Sequence edits in a nanobody modelled against VirB7

An aspartate set among hydrophobic side chains marks a largely helical site on the target, the putative type IV secretion system lipoprotein VirB7 from Saprospirales. All structures and outcomes described here were computed predictions, and none was tested experimentally.

Target sequence, possibly one domain of the protein: MKKNILFLSIAALLAACQPREQAAQQQIREEIAALEKQIIEAEDAGKKPDAAVELVEKTLQYAKQYPQDTLTPNLLFKAADVARGAKEYGKAIQLWGQVWRKYETHPQAPMALFLQGFTFDSDLRKASMAKKYYSQFLQKYPNDPLADQVKQLLSVVDENPEDLVKKFETE

Starting binder, a 117-residue nanobody: EVQLVESGGGLVQPGGSLRLSCVGSGRITLLYERGWYRQAPGQEPEFLARIATSGSTYYADSVKGRFTISRDLAKSTVYLQMDYLKPEDTAVYYCNAENPRRGLDAWGQGTQVTVSS

Structure prediction before any mutation:
């Protein structure tokens, strides 16, 4: 009798906690999805700067609360892309950094590391930082399908567009 | 210079499907964002779809839900899967590769898509 009552009490407590936690987690995901929809419909995260900021903040919250959720690295990756589109380049670089450092084997991890370097290269025009991240990609992910292309980018990161055109005309 | 070659166009009945391919001959495909446009005679090019370097996809409202852009980075190839085709989709389809920051812009020669019963 007492053992059965105790077992039922423990099971009831666990059941009540699980639906509440699952509902809170789902609510954050739904809020993130709604913000993504606003940004996609505007076709430019820079036209929705408040939505972009809120998306990044909620995604960071989600990653802190649910670091083991299988969606978390993908949500971080997407938030970084939103931040880049809103010209929040430092934030984008920070978020992609979390993807490959915390989720090293996730399919998007190599692309996240590359995109840190590419943002320095393309958006910030900081060749020395771009070289650092491209080199780190080649060390960390030498067998990734992108490695040959990153190697080529590393060799030309300092060159102006005219020199790039000449180099690619013969090959 | 990046050269782009489209393929996969042709004649298809309304409601049918086609898959277009765009092979890039340059060495650095990560340097470019890739996209698809179409142009009917006497009209301006219409944007259809774009895939950012990150892999994020964007679609024009006219094709959203029917067309899907994808890529194979190792093959320097971008695809446009076109489903539920309508006669209004009849056009020459072009792929492009661009990086405005580096002043890079390349277009394919186009492939004809004709949707007719």
């Amino acid at each position: 009798m007492k053992k059965n009552i105790l077992f039922l009490s423990i099971a009831a407590l666990l059941a009540a906690c699980q639906p509440r936690e699952q509902a809170a987690q789902q609510q954050i995901r739904e809020e993130i999805a709604a913000l993504e929809k606003q940004i996609i419909e505007a076709e430019d995260a820079g036209k929705k700067p408040d939505a972009a900021v809120e998306l990044v903040e909620k995604t960071l919250q989600y990653a802190k609360q649910y670091p083991q959720d299988t969606l978390t690295p993908n949500l971080l990756f997407k938030a970084a892309d939103v931040a880049r589109g809103a010209k929040e380049y430092g934030k984008a670089i920070q978020l992609w950094g979390q993807v490959w450092r915390k989720y090293e084997t996730h399919p998007q991890a190599p692309m996240a590391l590359f995109l840190q370097g590419f943002t320095f290269d393309s958006d910030l025009r900081k060749a020395s930082m771009a070289k650092k991240y491209y080199s780190q990609f080649l060390q960390k992910y030498p067998n990734d399908p992108l490695a040959d292309q990153v190697k080529q980018l590393l060799s030309v990161v300092d060159e102006n567009p005219e020199d790039l055109v000449k180099k690619f005309e013969t090959e | 210079e990046v050269q782009l070659v489209e393929s996969g166009g042709g004649l298809v009945q309304p409601g049918g499907s086609l898959r277009l391919s765009c092979v890039g001959s340059g060495r650095i495909t990560l340097l470019y964002e890739r996209g698809w446009y179409r142009q009917a005679p006497g009209q301006e090019p219409e944007f259809l779809a774009r895939i950012a370097t990150s892999g994020s996809t964007y679609y024009a409202d006219s094709v959203k839900g029917r067309f899907t852009i994808s890529r194979d980075l190792a093959k320097s190839t971008v695809y446009l899967q076109m489903d539920y085709l309508k006669p209004e989709d009849t056009a020459v389809y072009y792929c492009n590769a661009e990086n405005p920051r580096r002043g890079l812009d390349a277009w394919g020669q186009g492939t004809q898509v004709t949707v007719s019963s």

Numbering runs sequentially along each chain and follows no antibody scheme. In the starting model that aspartate, target Asp81, accepted hydrogen bonds from Ser54 and Ser56 in the binder's CDR2 loop. CDR1 lay against target Phe114, Leu146, Gln149 and Leu153, while CDR3 reached target Asp121 and Ser122. Each trial edited the parent sequence, meaning the best design up to that point, and was compared with it.

Trial 1 made the CDR3 edit E98R, which was, in summary, a predicted improvement. Neither glutamate nor arginine held a steady target contact. Elsewhere, binder Glu1 was no longer near the like-charged target Glu169, and binder Thr53 lost contact with target Leu115. A more positive binder may suit this acidic site, but no direct contact explained the gain. The edit was kept.

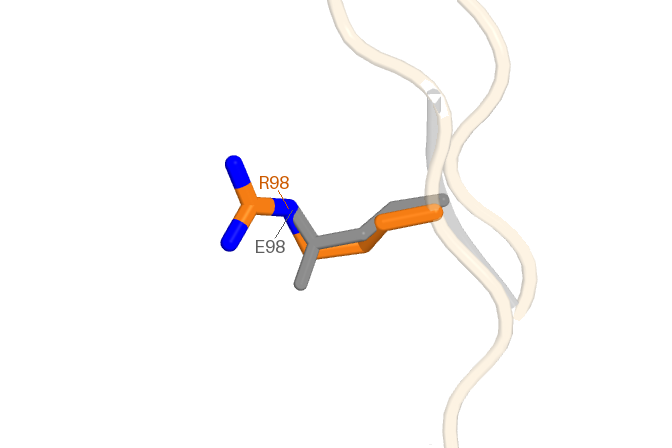
E98R, with the old side chain gray and the new one orange; target residues, blue in close-ups, are too distant to be drawn here. Here and below, any dashes link polar atoms that lie close in one sampled model; the text goes by what most predictions agree on, which may be fewer bonds.

Trial 2 entered R27T and Y59K, with essentially no predicted change from the parent sequence. Binder Arg27 had only grazed target Gln149 and Gln152, and threonine made no lasting contact. Binder position 59 did not engage the target as either tyrosine or lysine. Little was lost or gained, and neither edit was kept.

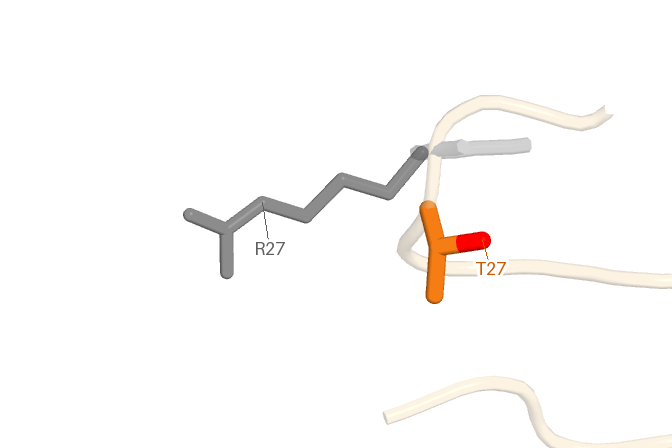
R27T, with the old binder laid onto the new pose and no target residue near enough to draw.

In trial 3, editing CDR3 by P100R and R101S was predicted to make it bind more strongly. Where proline had made no steady contact, binder Arg100 formed a salt bridge with target Asp44. Binder Arg101 had paired with target Asp123 but sat near the positive target Arg125; serine avoided that repulsion and hydrogen-bonded to target Tyr89 and Asp123. The pose shifted, adding a hydrogen bond from binder Asn99 to target Ser122. Both edits were carried forward, their separate contributions unknown.

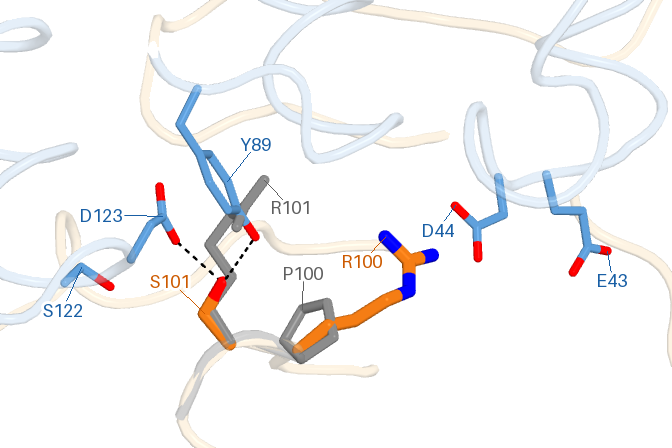
P100R and R101S with target Glu43, Asp44, Tyr89, Ser122 and Asp123, the old binder laid onto the new pose.

The S54V edit of trial 4 badly hurt predicted binding. Binder Ser54 had rested against target Phe77 and hydrogen-bonded to Asp81, whereas the valine variant could not be placed reliably. Valine is branched and has no hydroxyl, so it probably left the carboxylate short of a partner in a confined space. Serine stayed.

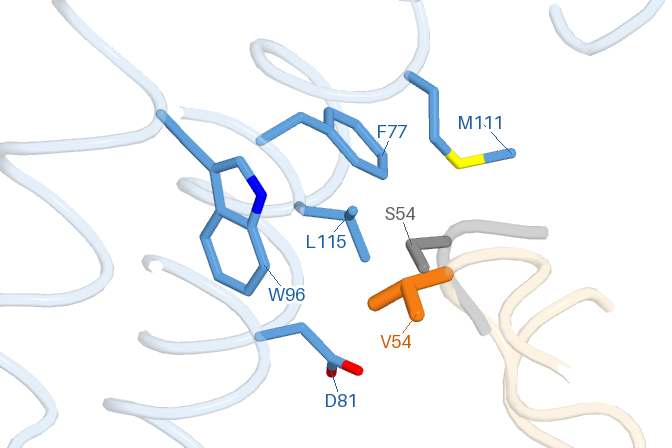
S54V with target Phe77, Asp81, Trp96, Met111 and Leu115.

Trial 5 combined S54R and N99R, amounting to a large predicted setback. Binder Ser54 and Asn99 had hydrogen-bonded to target Asp81 and Ser122, respectively, and with the arginines no dependable pose emerged. Arginine can pair with aspartate but may have been too long here, although either edit could have been responsible. Both were discarded.

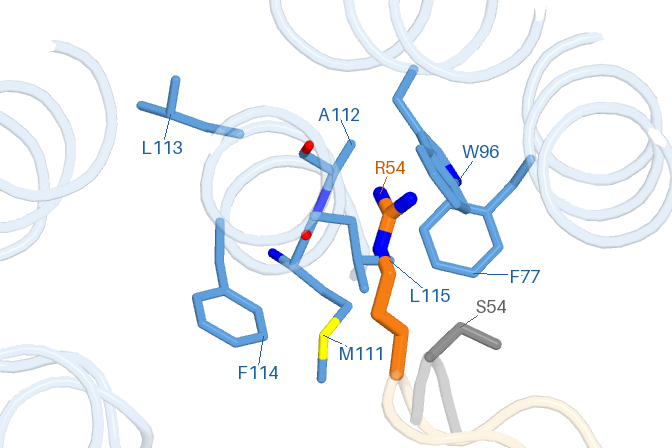
S54R laid onto the earlier design's pose, with target residues including Phe77, Trp96, Met111, Phe114 and Leu115.

Trial 6, Y59F with N99S, registered a predicted regression from the parent sequence. Binder Tyr59 had merely brushed target Ile40, and phenylalanine made no steady contact. The shorter binder Ser99 lost the hydrogen bond to target Ser122, and nearby binder Ser101 lost its bond to target Tyr89. Loosening of CDR3 was a plausible cause, though not isolated. Neither edit was retained.

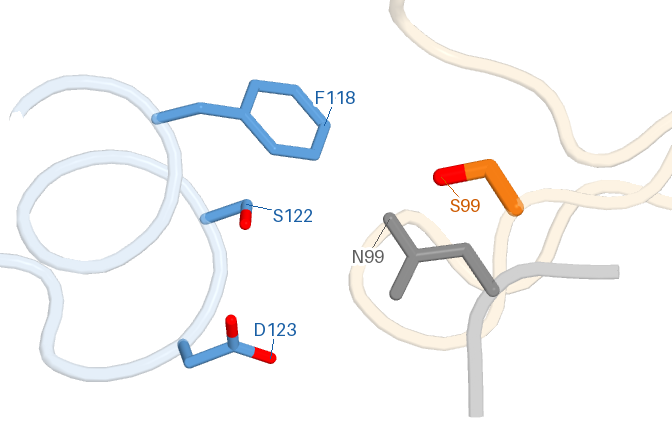
N99S with target Phe118, Ser122 and Asp123.

When edited by R27E and S101D in trial 7, the binder was expected to bind much less strongly. Binder position 27 gave up only glancing contacts. At position 101, a serine that hydrogen-bonded to target Tyr89 and Asp123 became a negative charge beside Asp123. Binder Arg102 also lost its salt bridge to target Asp121, suggesting that repulsion had unsettled the loop. The pair was dropped.

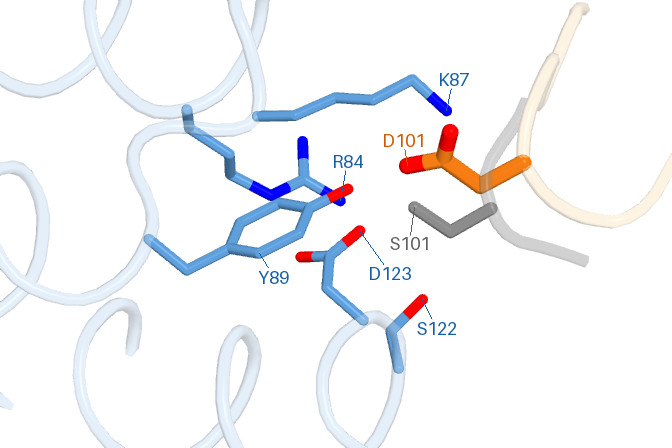
S101D with target Arg84, Lys87, Tyr89, Ser122 and Asp123.

The L31M and S101H edits of trial 8 sharply reduced modelled binding. Binder Met31 kept leucine's contact with target Phe118 and added Leu153. Binder His101 still bonded to target Asp123 but no longer to Tyr89, and binder Asn99 lost its bond to target Ser122. The ring may have fitted poorly, but these mixed changes did not fully explain so large a loss. The parent sequence stood.

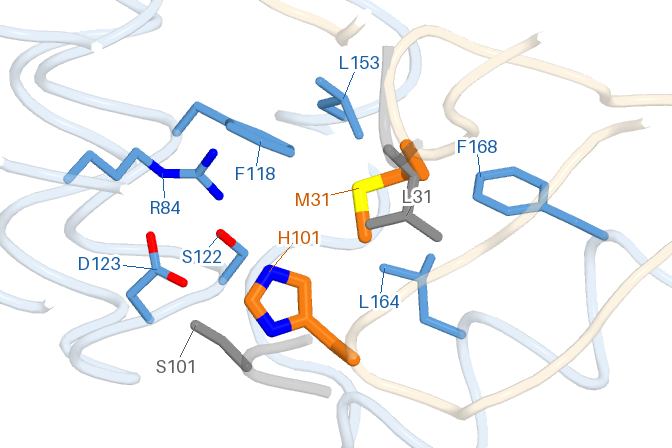
L31M and S101H with target residues including Arg84, Phe118, Ser122, Asp123 and Leu153.

For Y58H in trial 9, the predicted result was a neutral change. Binder Tyr58 had leaned on target Ile40 and Lys78, while the smaller histidine only skimmed Ile40. As the pose shifted, binder Asp61 lost a salt bridge to target Lys37 and the backbone of binder Leu73 gained a hydrogen bond to target Gln149, perhaps in compensation. The edit was not adopted.

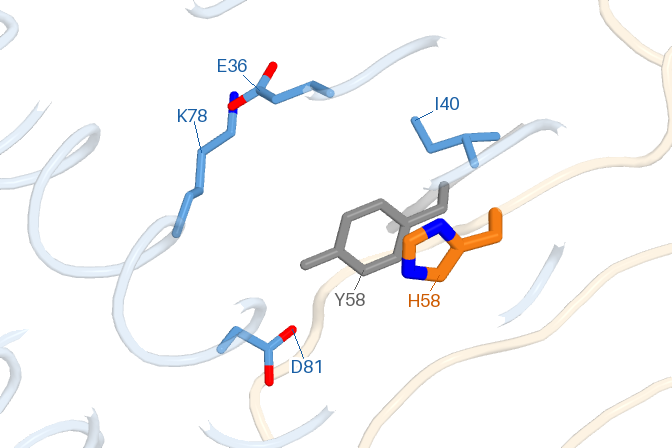
Y58H with target Glu36, Ile40, Lys78 and Asp81.

Trial 10 entered I28R and S54T, a computed improvement on the parent sequence. Binder Ile28 had touched target Phe168; in a shifted pose, arginine lay along target Leu153, Val156 and Pro161 and formed a salt bridge with Glu159, using both its hydrocarbon stem and its charged tip. Binder Arg27 gained a backbone-to-backbone hydrogen bond with target Leu153. Binder Thr54, shaped like valine but bearing a hydroxyl, preserved the bond to target Asp81. The edits were kept together.

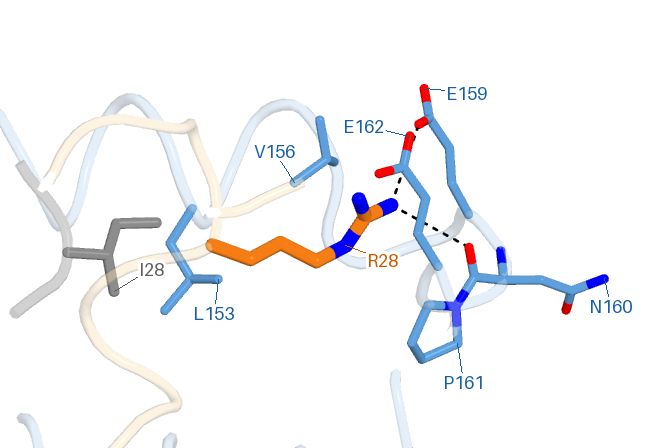
I28R with target residues including Leu153, Val156, Glu159 and Pro161, the old binder laid onto the new pose.

With G26T and T54H in trial 11, the binder was predicted to bind far less strongly. Binder Gly26 had lightly touched target Gln152, and binder Thr54 had fitted against target Asp81 and Leu115. The variant had no trustworthy pose. Either histidine's bulk or the loss of glycine's backbone freedom could have been the cause, and both edits were rejected.

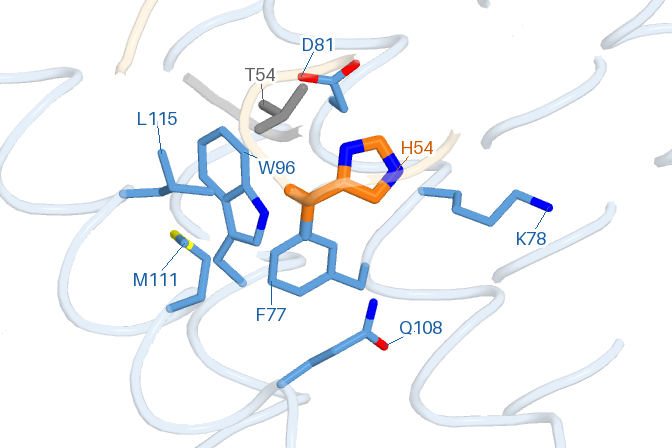
T54H with target residues including Phe77, Asp81, Trp96, Met111 and Leu115.

The T54Y and S56Y edits of trial 12 hurt predicted binding. Binder Tyr54 still hydrogen-bonded to target Asp81 and lay against Phe77, but binder Tyr56 lost the bond that serine had made to the same aspartate. That loss may have outweighed a regained salt bridge between binder Arg102 and target Asp121. Neither tyrosine was kept.

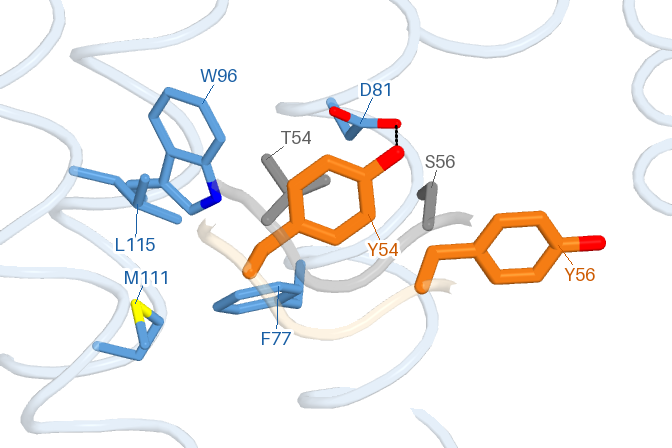
T54Y and S56Y with target Phe77, Asp81, Trp96, Met111 and Leu115.

Trial 13 made R28F alone, and the prediction was a large setback. Phenylalanine retained contact with target Val156 but gave up Leu153, Pro161 and the salt bridge to Glu159. Binder Arg27 also lost its backbone bond to target Leu153, and binder Leu30 left target Leu146. A flexible, polar-tipped arginine thus appeared to help seat the surrounding CDR1, and it remained in place.

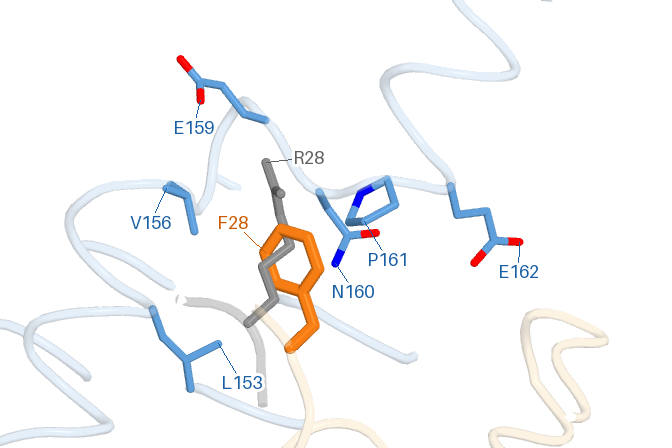
R28F with target residues including Leu153, Val156, Glu159 and Pro161.

Trial 14, T54S with D105S, registered a predicted improvement on the parent sequence. The restored binder Ser54 kept the hydrogen bond to target Asp81 and touched Phe77 in place of Leu115. Binder position 105 had no steady target contact before or after, but binder Arg102 recovered its salt bridge with target Asp121. Removing a negative charge may have helped, although the edits were not separated. Both were carried forward.

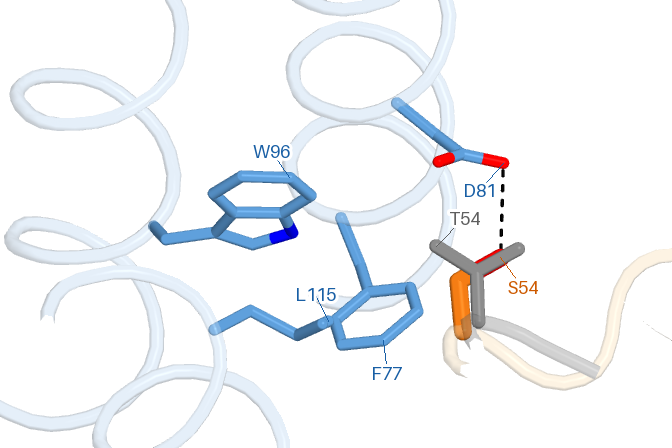
T54S with target Phe77, Asp81, Trp96 and Leu115.

Edited by L30F and Y32F in trial 15, the binder was expected to bind much more weakly. Binder Leu30 had nestled among target Phe114, Leu146, Gln149 and Val150, whereas phenylalanine met Gln149 and Leu153. Binder position 32 newly reached target Leu164, the pose shifted, and binder Arg27 lost its backbone bond. A rigid ring probably could not occupy the leucine's recess, though Y32F may have contributed. Both edits were discarded.

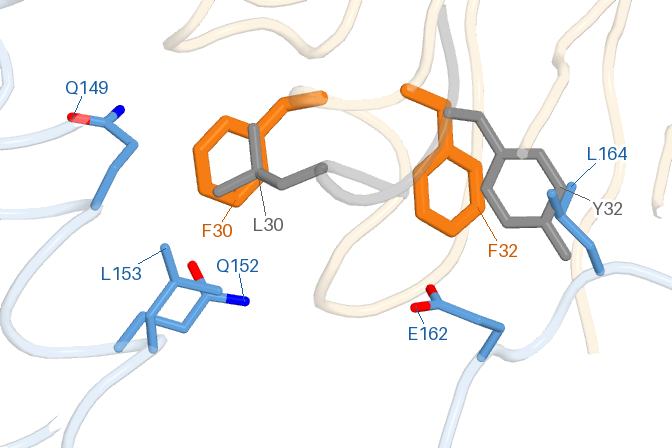
L30F and Y32F with target Gln149, Gln152, Leu153, Glu162 and Leu164, the old binder laid onto the new pose.

The R27E and R28Y edits of trial 16 severely hurt computed binding. Binder Arg27 had contacted target Gln152, Val156 and the Leu153 backbone, and glutamate held none of these. Binder Tyr28 touched target Leu153 but lacked arginine's hydrogen bond to the Val156 backbone. The pose shifted, consistent with CDR1 being poorly anchored by an acidic and aromatic pair. The parent sequence was unchanged.

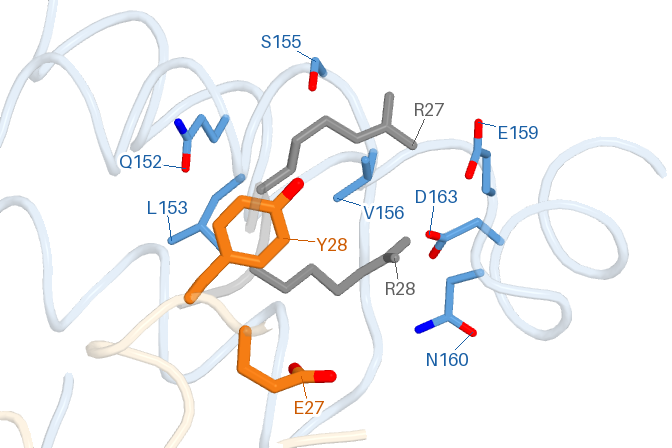
R27E and R28Y with target residues including Gln152, Leu153, Val156 and Glu159.

Trial 17 paired L31V with T53I, in sum a neutral change in the prediction. Binder Val31 met target Phe118 and Leu153 just as leucine had. Binder Ile53 kept threonine's contacts with target Phe114 and Leu115 and added Phe118, without evident benefit. This hydrophobic surface seemed tolerant of modest aliphatic changes, and neither edit was adopted.

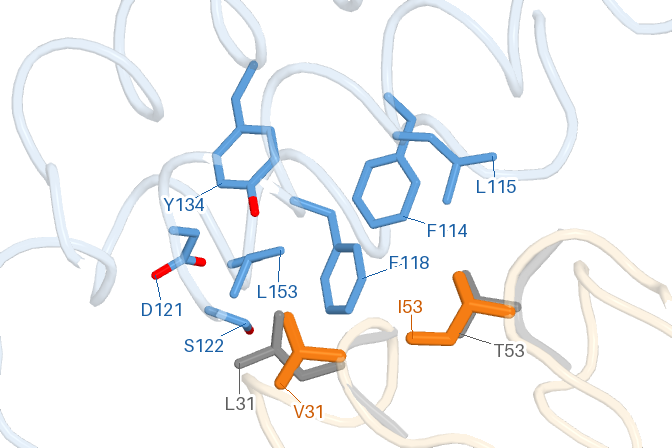
L31V and T53I with target residues including Phe114, Leu115, Phe118 and Leu153.

Trial 18 entered R102Q, with no appreciable predicted change from the parent sequence. Binder Arg102 had formed a salt bridge with target Asp121 and bonded to its backbone, but lay near the like-charged target Arg125. Glutamine made only faint contacts there. Losing attraction and repulsion together may have evened out, and arginine was retained.

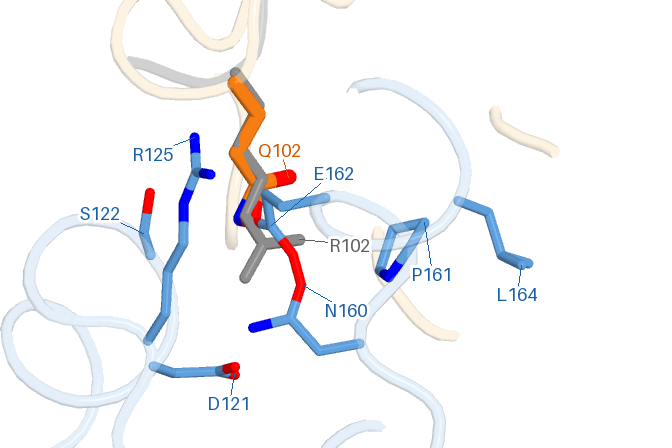
R102Q with target residues including Asp121, Ser122, Arg125, Asn160 and Pro161.

The best design overall came from trial 14 and carried I28R, E98R, P100R, R101S and D105S, with position 54 back at serine. It was predicted to be far better than the starting binder, and its interface was modelled with confidence.

Final sequence: EVQLVESGGGLVQPGGSLRLSCVGSGRRTLLYERGWYRQAPGQEPEFLARIATSGSTYYADSVKGRFTISRDLAKSTVYLQMDYLKPEDTAVYYCNARNRSRGLSAWGQGTQVTVSS

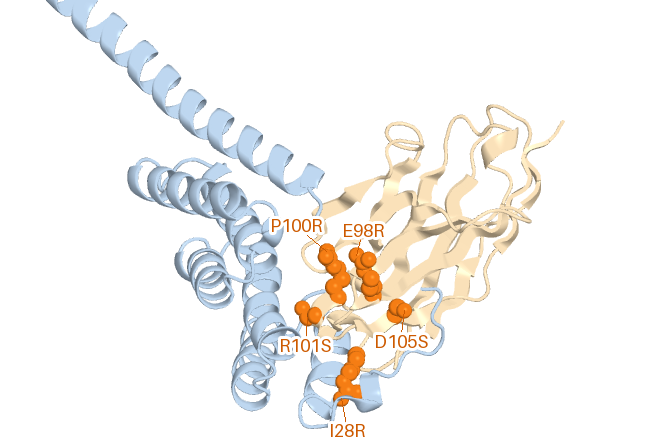
The whole final complex, with the target pale blue, the binder pale orange and side chains that differ from the start as orange spheres.

The predictions favored a binder that engaged this target with all three loops. In CDR2, small hydroxyl side chains at positions 54 and 56 suited target Asp81, with threonine also accommodated at 54. In CDR1, Leu30 filled the recess by target Phe114 and Leu146, Arg28 lay along target Leu153 and Val156, and Arg27 supplied a backbone hydrogen bond. Modestly sized side chains at binder positions 31 and 53 covered the hydrophobic surface around target Phe118. In CDR3, the compact polar Asn99 and Ser101 bonded to target Ser122 and Asp123. Removal of acidic binder residues accompanied gains, but the salt bridges first made by binder Arg28 and Arg100 were absent from the final model, so neither appeared essential.

The predictions most clearly disfavored valine at binder position 54 and phenylalanine at 28, each tested alone. With less certainty, paired edits argued against bulky residues at 54, 56 and 101, an aromatic ring at 30, replacement of Asn99, and negative charge at 27 or beside target Asp123.